# Designing a minibinder against a YopX protein domain

A phenylalanine stands out on this site, an aromatic ring in a loop crowded with acidic residues. The target is a YopX protein domain-containing protein, possibly a single domain of it, and the binder is a helical minibinder of 70 residues. All structures and binding effects here are model predictions, and experiments might show otherwise.

Target sequence: MEDRHLYRGKRTLTDNMWVYWDGFSGVQPNTVIEEETICQCTGLKDKNGKLIWENDILSGHIDDEFPEDETRKRVVWHENGWCTNEPGCDDYEALDDFDSENFEVIGNMIDNPELLEV

Starting binder: MIDEVRKKLREFIKTASPEDIKNARYIHRKVMKNYLIAAKMGESEGKKFLEEMVKIYADQLIKFIKEHSN

Predicted structure:
């Protein structure tokens, strides 16, 4: 089963737990998901093999000669595909194999919005 | 070419405003992404295209630095 059909979201009323489902089976009965937390899997993995999800925060360094220039960016759907976007920028870059090879997931906008507050 | 870009950016960061540094970093990221992708490819039209993009973005960065260094 391809990862792009996967979703996750926060279960309301109890415990902040991520609940996972696929587009074919849907969410299990009697499970209420906080709609604002629903994320889709992008189908790509970060440099450590971790799946990249909508709203994930990626971290990396583009050039080792500038270690002080950590890049943090969020994963969003924009126009025709999964993209990354830096805080305060109007530009969106396609999420691709470069990100898979060079960036790692450090959190997400739902659990960790403070990671992009710099 | 990459070493020259790095040197010029390093000097620029010492005196530039936060806004100018942000804009220069954006262009620098475009240079490096194309460079690193091209470096892993065998000879092809795709590699040649990326190498041209490296030059374009490097020239753009150097021009930006020159225009904002006063």
């Amino acid at each position: 089963m391809e990862d792009r059909h996967l979703y996750r979201g926060k279960r309301t009323l109890t415990d902040n737990m991520w609940v996972y489902w696929d587009g074919f089976s849907g969410v299990q009965p009697n499970t209420v998901i906080e709609e604002e937390t629903i994320c889709q899997c992008t189908g790509l993995k970060d440099k450590n093999g971790k799946l990249i999800w909508e709203n994930d925060i990626l971290s990396g360094h583009i050039d080792d000669e500038f270690p002080e220039d950590e890049t943090r960016k969020r994963v969003v759907w924009h126009e025709n595909g999964w993209c990354t976007n830096e805080p305060g920028c109007d530009d969106y870059e396609a999420l691709d194999d470069f990100d898979s090879e060079n960036f790692e997931v450090i959190g997400n906008m739902i659990d960790n919005p403070e990671l992009l507050e710099v | 070419m990459i070493d020259e870009v790095r040197k010029k950016l390093r000097e620029f960061i010492k005196t530039a405003s936060p806004e100018d540094i942000k804009n220069a970093r954006y262009i620098h990221r475009k240079v490096m992404k194309n460079y690193l992708i091209a470096a892993k490819m065998g000879e092809s039209e795709g590699k040649k295209f990326l190498e041209e993009m490296v030059k374009i973005y490097a020239d753009q960065l150097i021009k930006f630095i020159k225009e904002h260094s006063n």

That phenylalanine is the target's F66, which meets R6, L9, R10 and I13 of the binder's first helix. The second helix, including positions 25 to 40, runs across the target's I62 and acidic loops to F98 and E101, both helical. Residues named below with numbers above 60 belong to the target, and the rest to the binder. Each variant is compared with the parent sequence, the best design so far.

## R to N at position 6, Y to K at position 26

This variant is a far poorer predicted binder. N6 hydrogen bonds to the target's D63 and E65 but cannot replace the arginine's salt bridge with D63. K26 rests against C89 without the tyrosine's hydrogen bond to D91, and K30 loses its pairing with E93. Either mutation could be responsible.

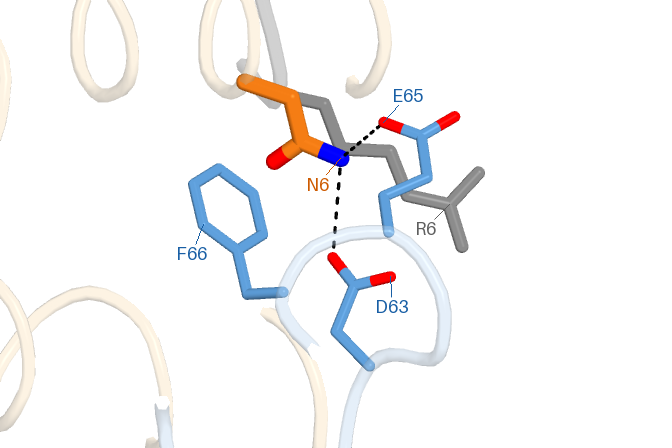
R to N at position 6 near D63, E65 and F66, with the old side chain gray, the new one orange and target residues blue. Here and below, any dashes link polar atoms that lie close in one sampled model; the description keeps to bonds found in a majority of the models.

## H to Y at position 28, M to K at position 32

These mutations are predicted to impair binding severely. In the parent, H28 hydrogen bonds to the target's D63 and touches F66, while M32 lies against I62 and D63. The variant has no reliable placement, so a bulkier ring and a charge beside hydrophobic I62 are only possible explanations.

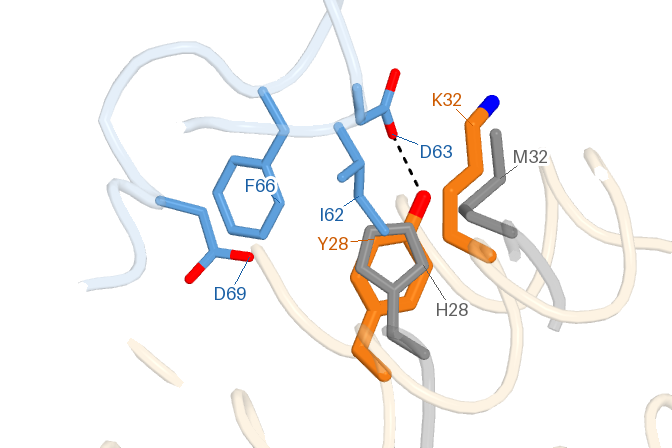
H to Y at position 28 and M to K at position 32, with target I62, D63, F66 and D69.

## H to N at position 28, D to E at position 59

The variant ranks about level with the parent, which is retained. N28 preserves the hydrogen bond to the target's D63 but gives up packing against D63 and F66, and M32 slips off I62. Position 59, in the third helix, makes no lasting target contact with either residue. The hydrogen bond may matter more at position 28 than the ring does.

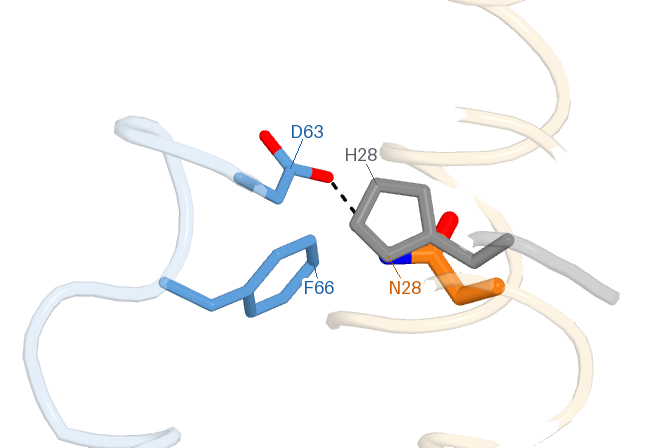
H to N at position 28, with target D63 and F66.

## R to W at position 29, K to R at position 40

The pair is computed to be strongly unfavorable. W29 keeps contact with the target's I62, reaches F98 and F103, and hydrogen bonds to E93, but forfeits the salt bridge with E86. R40 pairs with E101 just as lysine does. The lost charge at position 29 is the likelier cost, and broader packing apparently does not repay it.

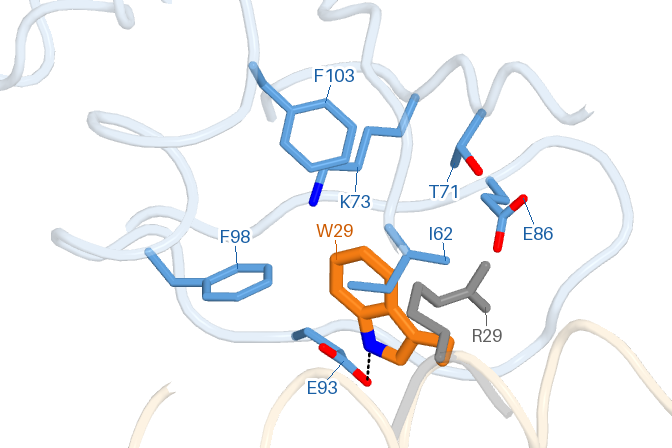
R to W at position 29, with target I62, T71, K73, E86, E93, F98 and F103.

## H to R at position 28, K to H at position 30

This variant ranks worse. R28 forms salt bridges with the target's D63 and D69, but H30 only grazes E93, where lysine pairs with both D91 and E93. I13 also leaves F66. A shorter, mostly neutral histidine probably serves this acidic patch poorly.

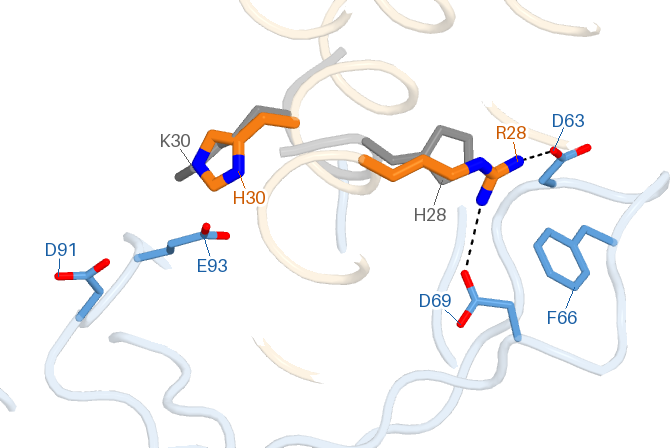
H to R at position 28 and K to H at position 30, with target D63, F66, D69, D91 and E93.

## Y to I at position 26, M to D at position 32

The variant is predicted to bind far more weakly, and its position on the target is uncertain. Isoleucine lacks the hydroxyl that Y26 offers to the target's D91. Aspartate would put a negative charge where M32 meets I62 and D63, plausibly repelling the latter.

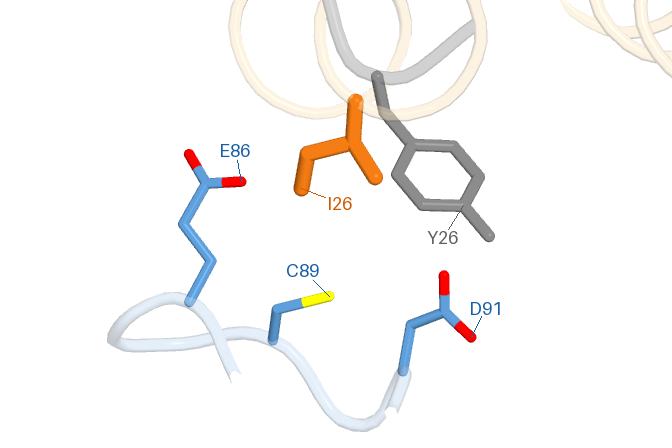
Y to I at position 26, with target E86, C89 and D91.

## M to I at position 32, I to K at position 37

This variant is a better predicted binder and becomes the parent sequence. I32 maintains methionine's packing against the target's I62 and D63. K37 still lies against F98 and adds a salt bridge with D96, a natural fit for a hydrocarbon stem with a charged tip. That bridge may explain the gain, though neither mutation is tested alone. Elsewhere, R25 gains contact with E68 and R29 with D69, while I13 leaves F66 and K33 approaches the like-charged K73.

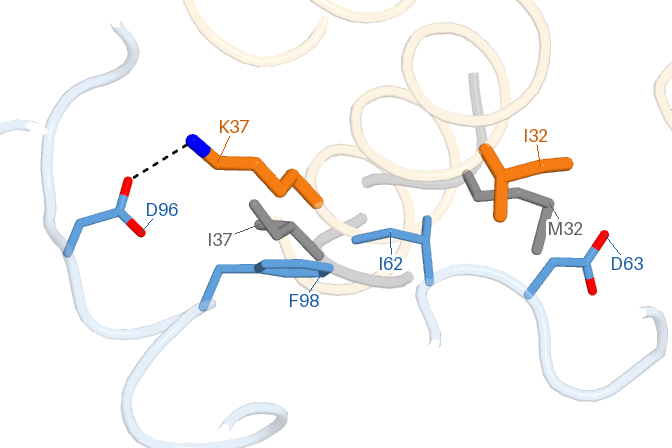
M to I at position 32 and I to K at position 37, with target I62, D63, D96 and F98.

## R to K at position 25, K to Y at position 33

Together these mutations rank much worse, with no dependable binding arrangement. In the parent, R25 pairs with the target's E68, while K33 pairs with E93 and touches F98. Tyrosine would remove the like charge near K73 but also the bridge to E93, and lysine at position 25 may not reproduce arginine's reach.

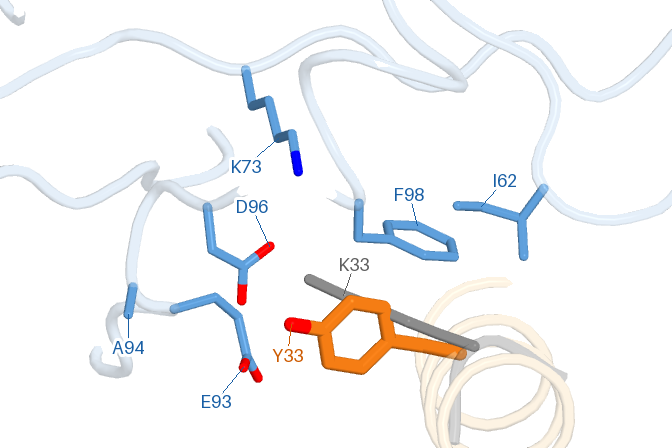
K to Y at position 33, with target I62, K73, E93, A94, D96 and F98.

## R to K at position 6, R to P at position 25

Binding is predicted to be greatly impaired, and the complex cannot be modelled with confidence. The parent's R6 pairs with the target's D63 and E65, and R25 with E68. Proline removes a charge and may distort the second helix, so the result says little about lysine at position 6.

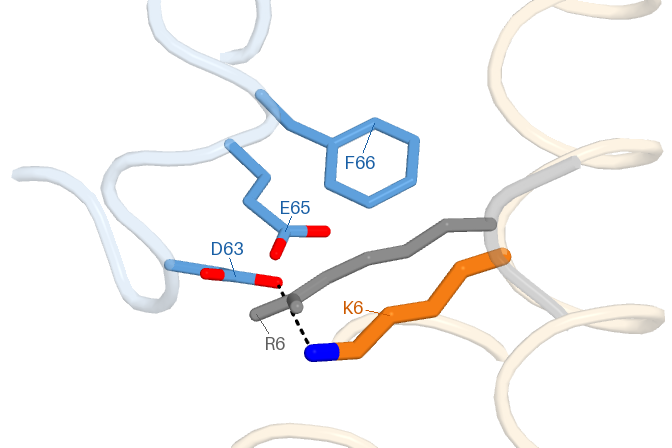
R to K at position 6, with target D63, E65 and F66.

## R to K at position 29, E to L at position 51

These mutations are computed to be favorable, and both enter the parent sequence. K29 keeps the packing on the target's I62, the hydrogen bond to T71 and the salt bridge with E86, while dropping arginine's contacts with D69. Position 51, in the third helix, has no steady target contact before or after. The contacts do not explain the gain. Removing a glutamate might suit this acidic target, or leucine might stabilize the helix.

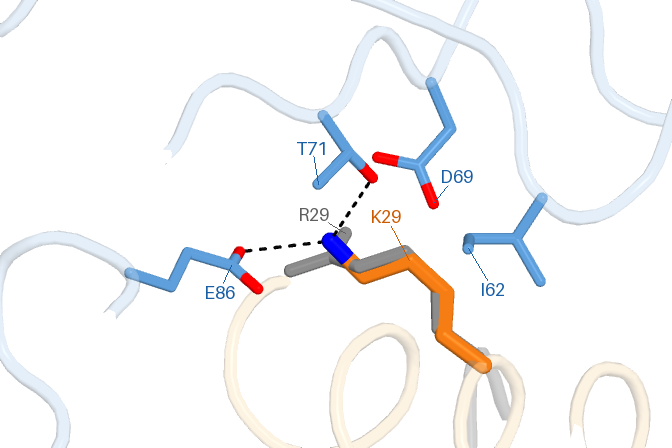
R to K at position 29, with target I62, D69, T71 and E86.

## Y to R at position 26, L to F at position 36

This is a much poorer predicted binder. R26 keeps only the contact with the target's C89, losing tyrosine's packing on E86 and hydrogen bond to D91. F36 hardly reaches F98, which leucine packs against. K37 also leaves F98, and K30 loses E93. Nearby acids evidently do not guarantee a partner for an added positive charge.

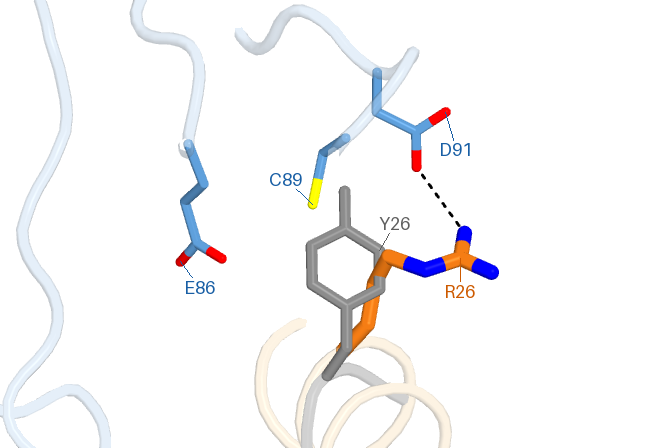
Y to R at position 26, with target E86, C89 and D91.

## R to L at position 6, I to V at position 32

The variant is predicted to bind more weakly. L6 still lies against the target's E65 and F66 but cannot form the salt bridge with D63. The smaller V32 retains contact with I62 and D63. I13 and R25 gain packing on F66 as R10 and H28 lose it. The missing bridge is a plausible cause, though valine may contribute.

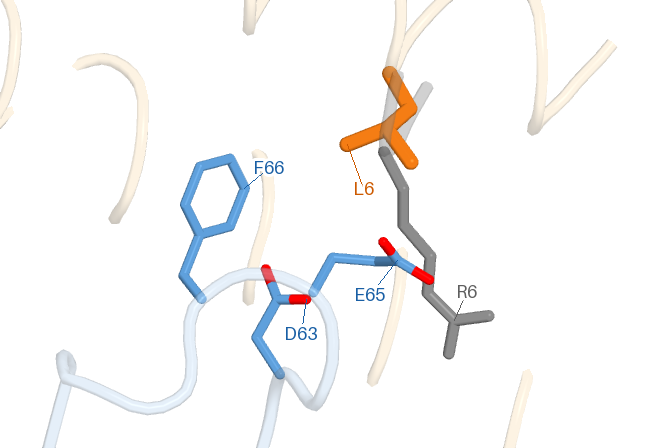
R to L at position 6, with target D63, E65 and F66.

## R to Y at position 6, K to R at position 29

This combination ranks far below the parent. Y6 packs along the target's D63, E65 and F66, but a hydrogen bond replaces the salt bridge with D63. R29 regains D69 and holds T71 and E86, though it loses I62. Since arginine at position 29 works in earlier parents, suspicion falls more on position 6, without proof.

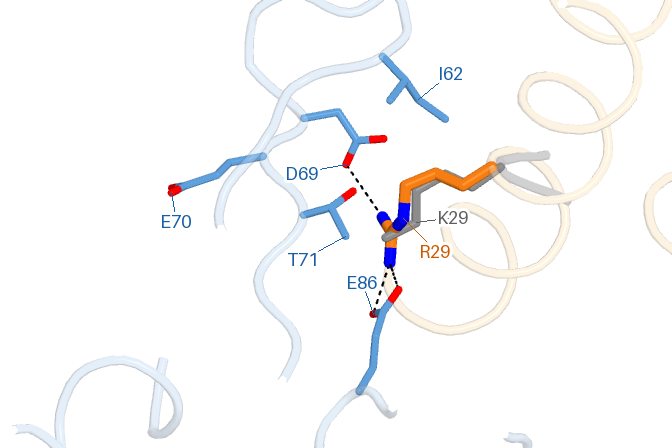
K to R at position 29, with target I62, D69, E70, T71 and E86.

## R to L at position 25, K to Q at position 30

The pair is predicted to impair binding sharply. L25 stays against the target's D69 but loses the salt bridge with E68. Q30 offers a hydrogen bond to E93 in place of lysine's bridges to D91 and E93. Both mutations remove positive charge facing acidic loops, which probably accounts for the decline.

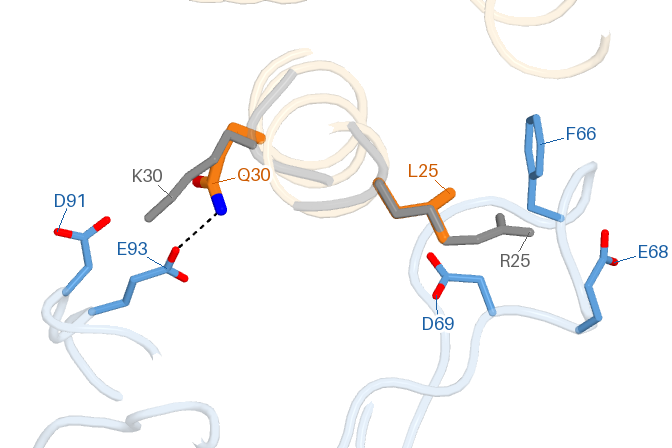
R to L at position 25 and K to Q at position 30, with target F66, E68, D69, D91 and E93.

## L to H at position 9, K to I at position 29

The variant ranks much worse and has no trustworthy placement. Histidine would be a more polar neighbor for the target's F66 than L9. Isoleucine might still meet I62, but could not reproduce K29's hydrogen bond to T71 or salt bridge with E86.

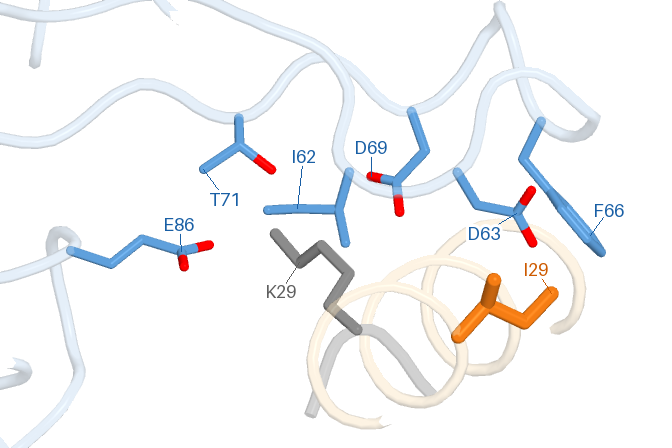
K to I at position 29, laid onto the parent's pose, with target I62, D63, F66, D69, T71 and E86.

## I to S at position 32, K to T at position 33

These neighboring mutations are computed to be highly unfavorable. S32 scarcely touches the target's I62 and D63, though L36 now reaches I62. T33 keeps contact with F98 and removes the like charge near K73, but loses the salt bridge with E93. Both side chains appear too short to do their predecessors' work.

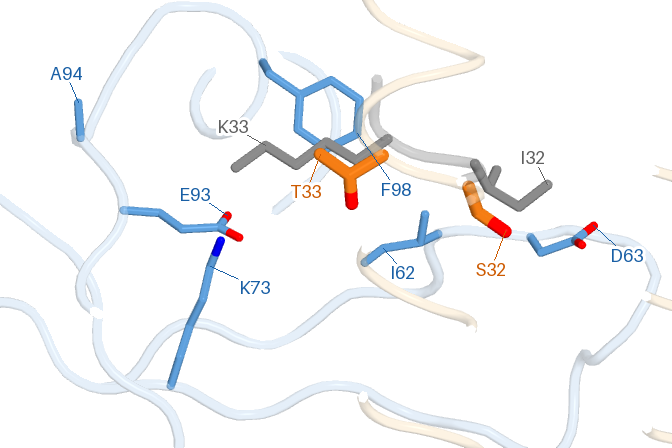
I to S at position 32 and K to T at position 33, with target I62, D63, K73, E93, A94 and F98.

## K to H at position 29, I to H at position 32

This variant is predicted to bind much more weakly. H29 still touches the target's I62, but trades the salt bridge with E86 for a hydrogen bond and loses T71. H32 meets I62 and D63 as isoleucine does, with a more polar ring. Weaker charge pairing and a poorer hydrophobic match could both contribute.

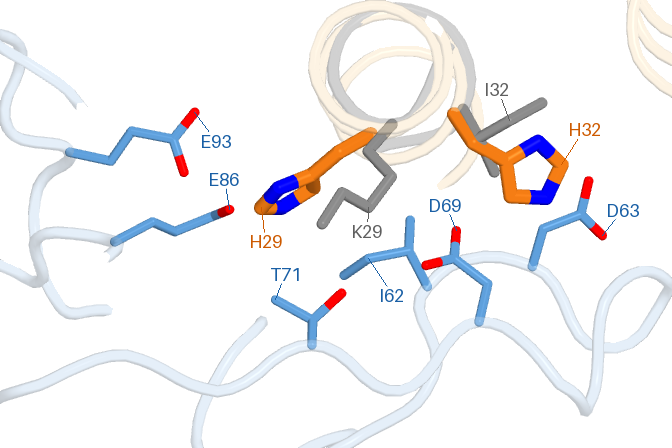
K to H at position 29 and I to H at position 32, with target I62, D63, D69, T71, E86 and E93.

## The final design and what the target favors

The best design carries R to K at position 29, M to I at position 32, I to K at position 37 and E to L at position 51. It ranks far better than the starting binder, and its interface is predicted with confidence.

Final binder: MIDEVRKKLREFIKTASPEDIKNARYIHKKVIKNYLKAAKMGESEGKKFLLEMVKIYADQLIKFIKEHSN

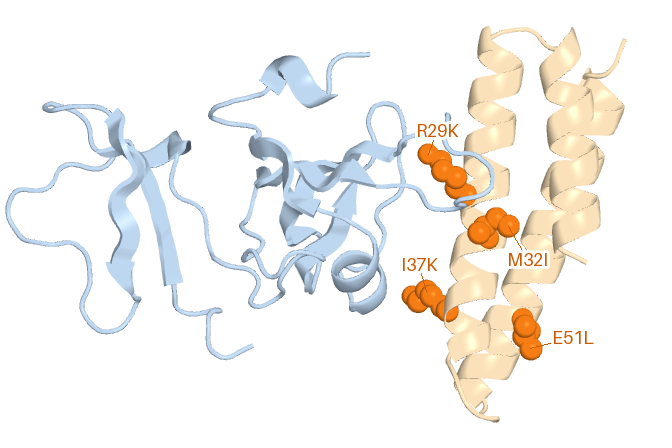
The final complex, with the target pale blue, the binder pale orange and side chains that differ from the start as orange spheres.

The predictions favor long, positively charged side chains placed against particular target acids. On the first helix, R6 pairs with D63 and R10 with E65. On the second, R25 pairs with E68, K29 with E86, K30 with D91 and E93, K33 with E93, K37 with D96, and K40 with E101.

Between these charges, the modelled interface uses aliphatic packing: L9 against the target's F66, I32 against I62, and L36 with the lysine stems of K33 and K37 against F98. Tyrosine is favored at position 26, where it bonds to D91. Position 28 appears to accept histidine or asparagine as a partner for D63.

Because the mutations come in pairs, these preferences are inferences. The predictions argue against neutralizing positions 6, 25, 29, 30 or 33, placing polar or charged residues at position 32, and exchanging Y26 for a basic residue. They also caution against trading a salt bridge for a larger ring, even one that touches more of the target.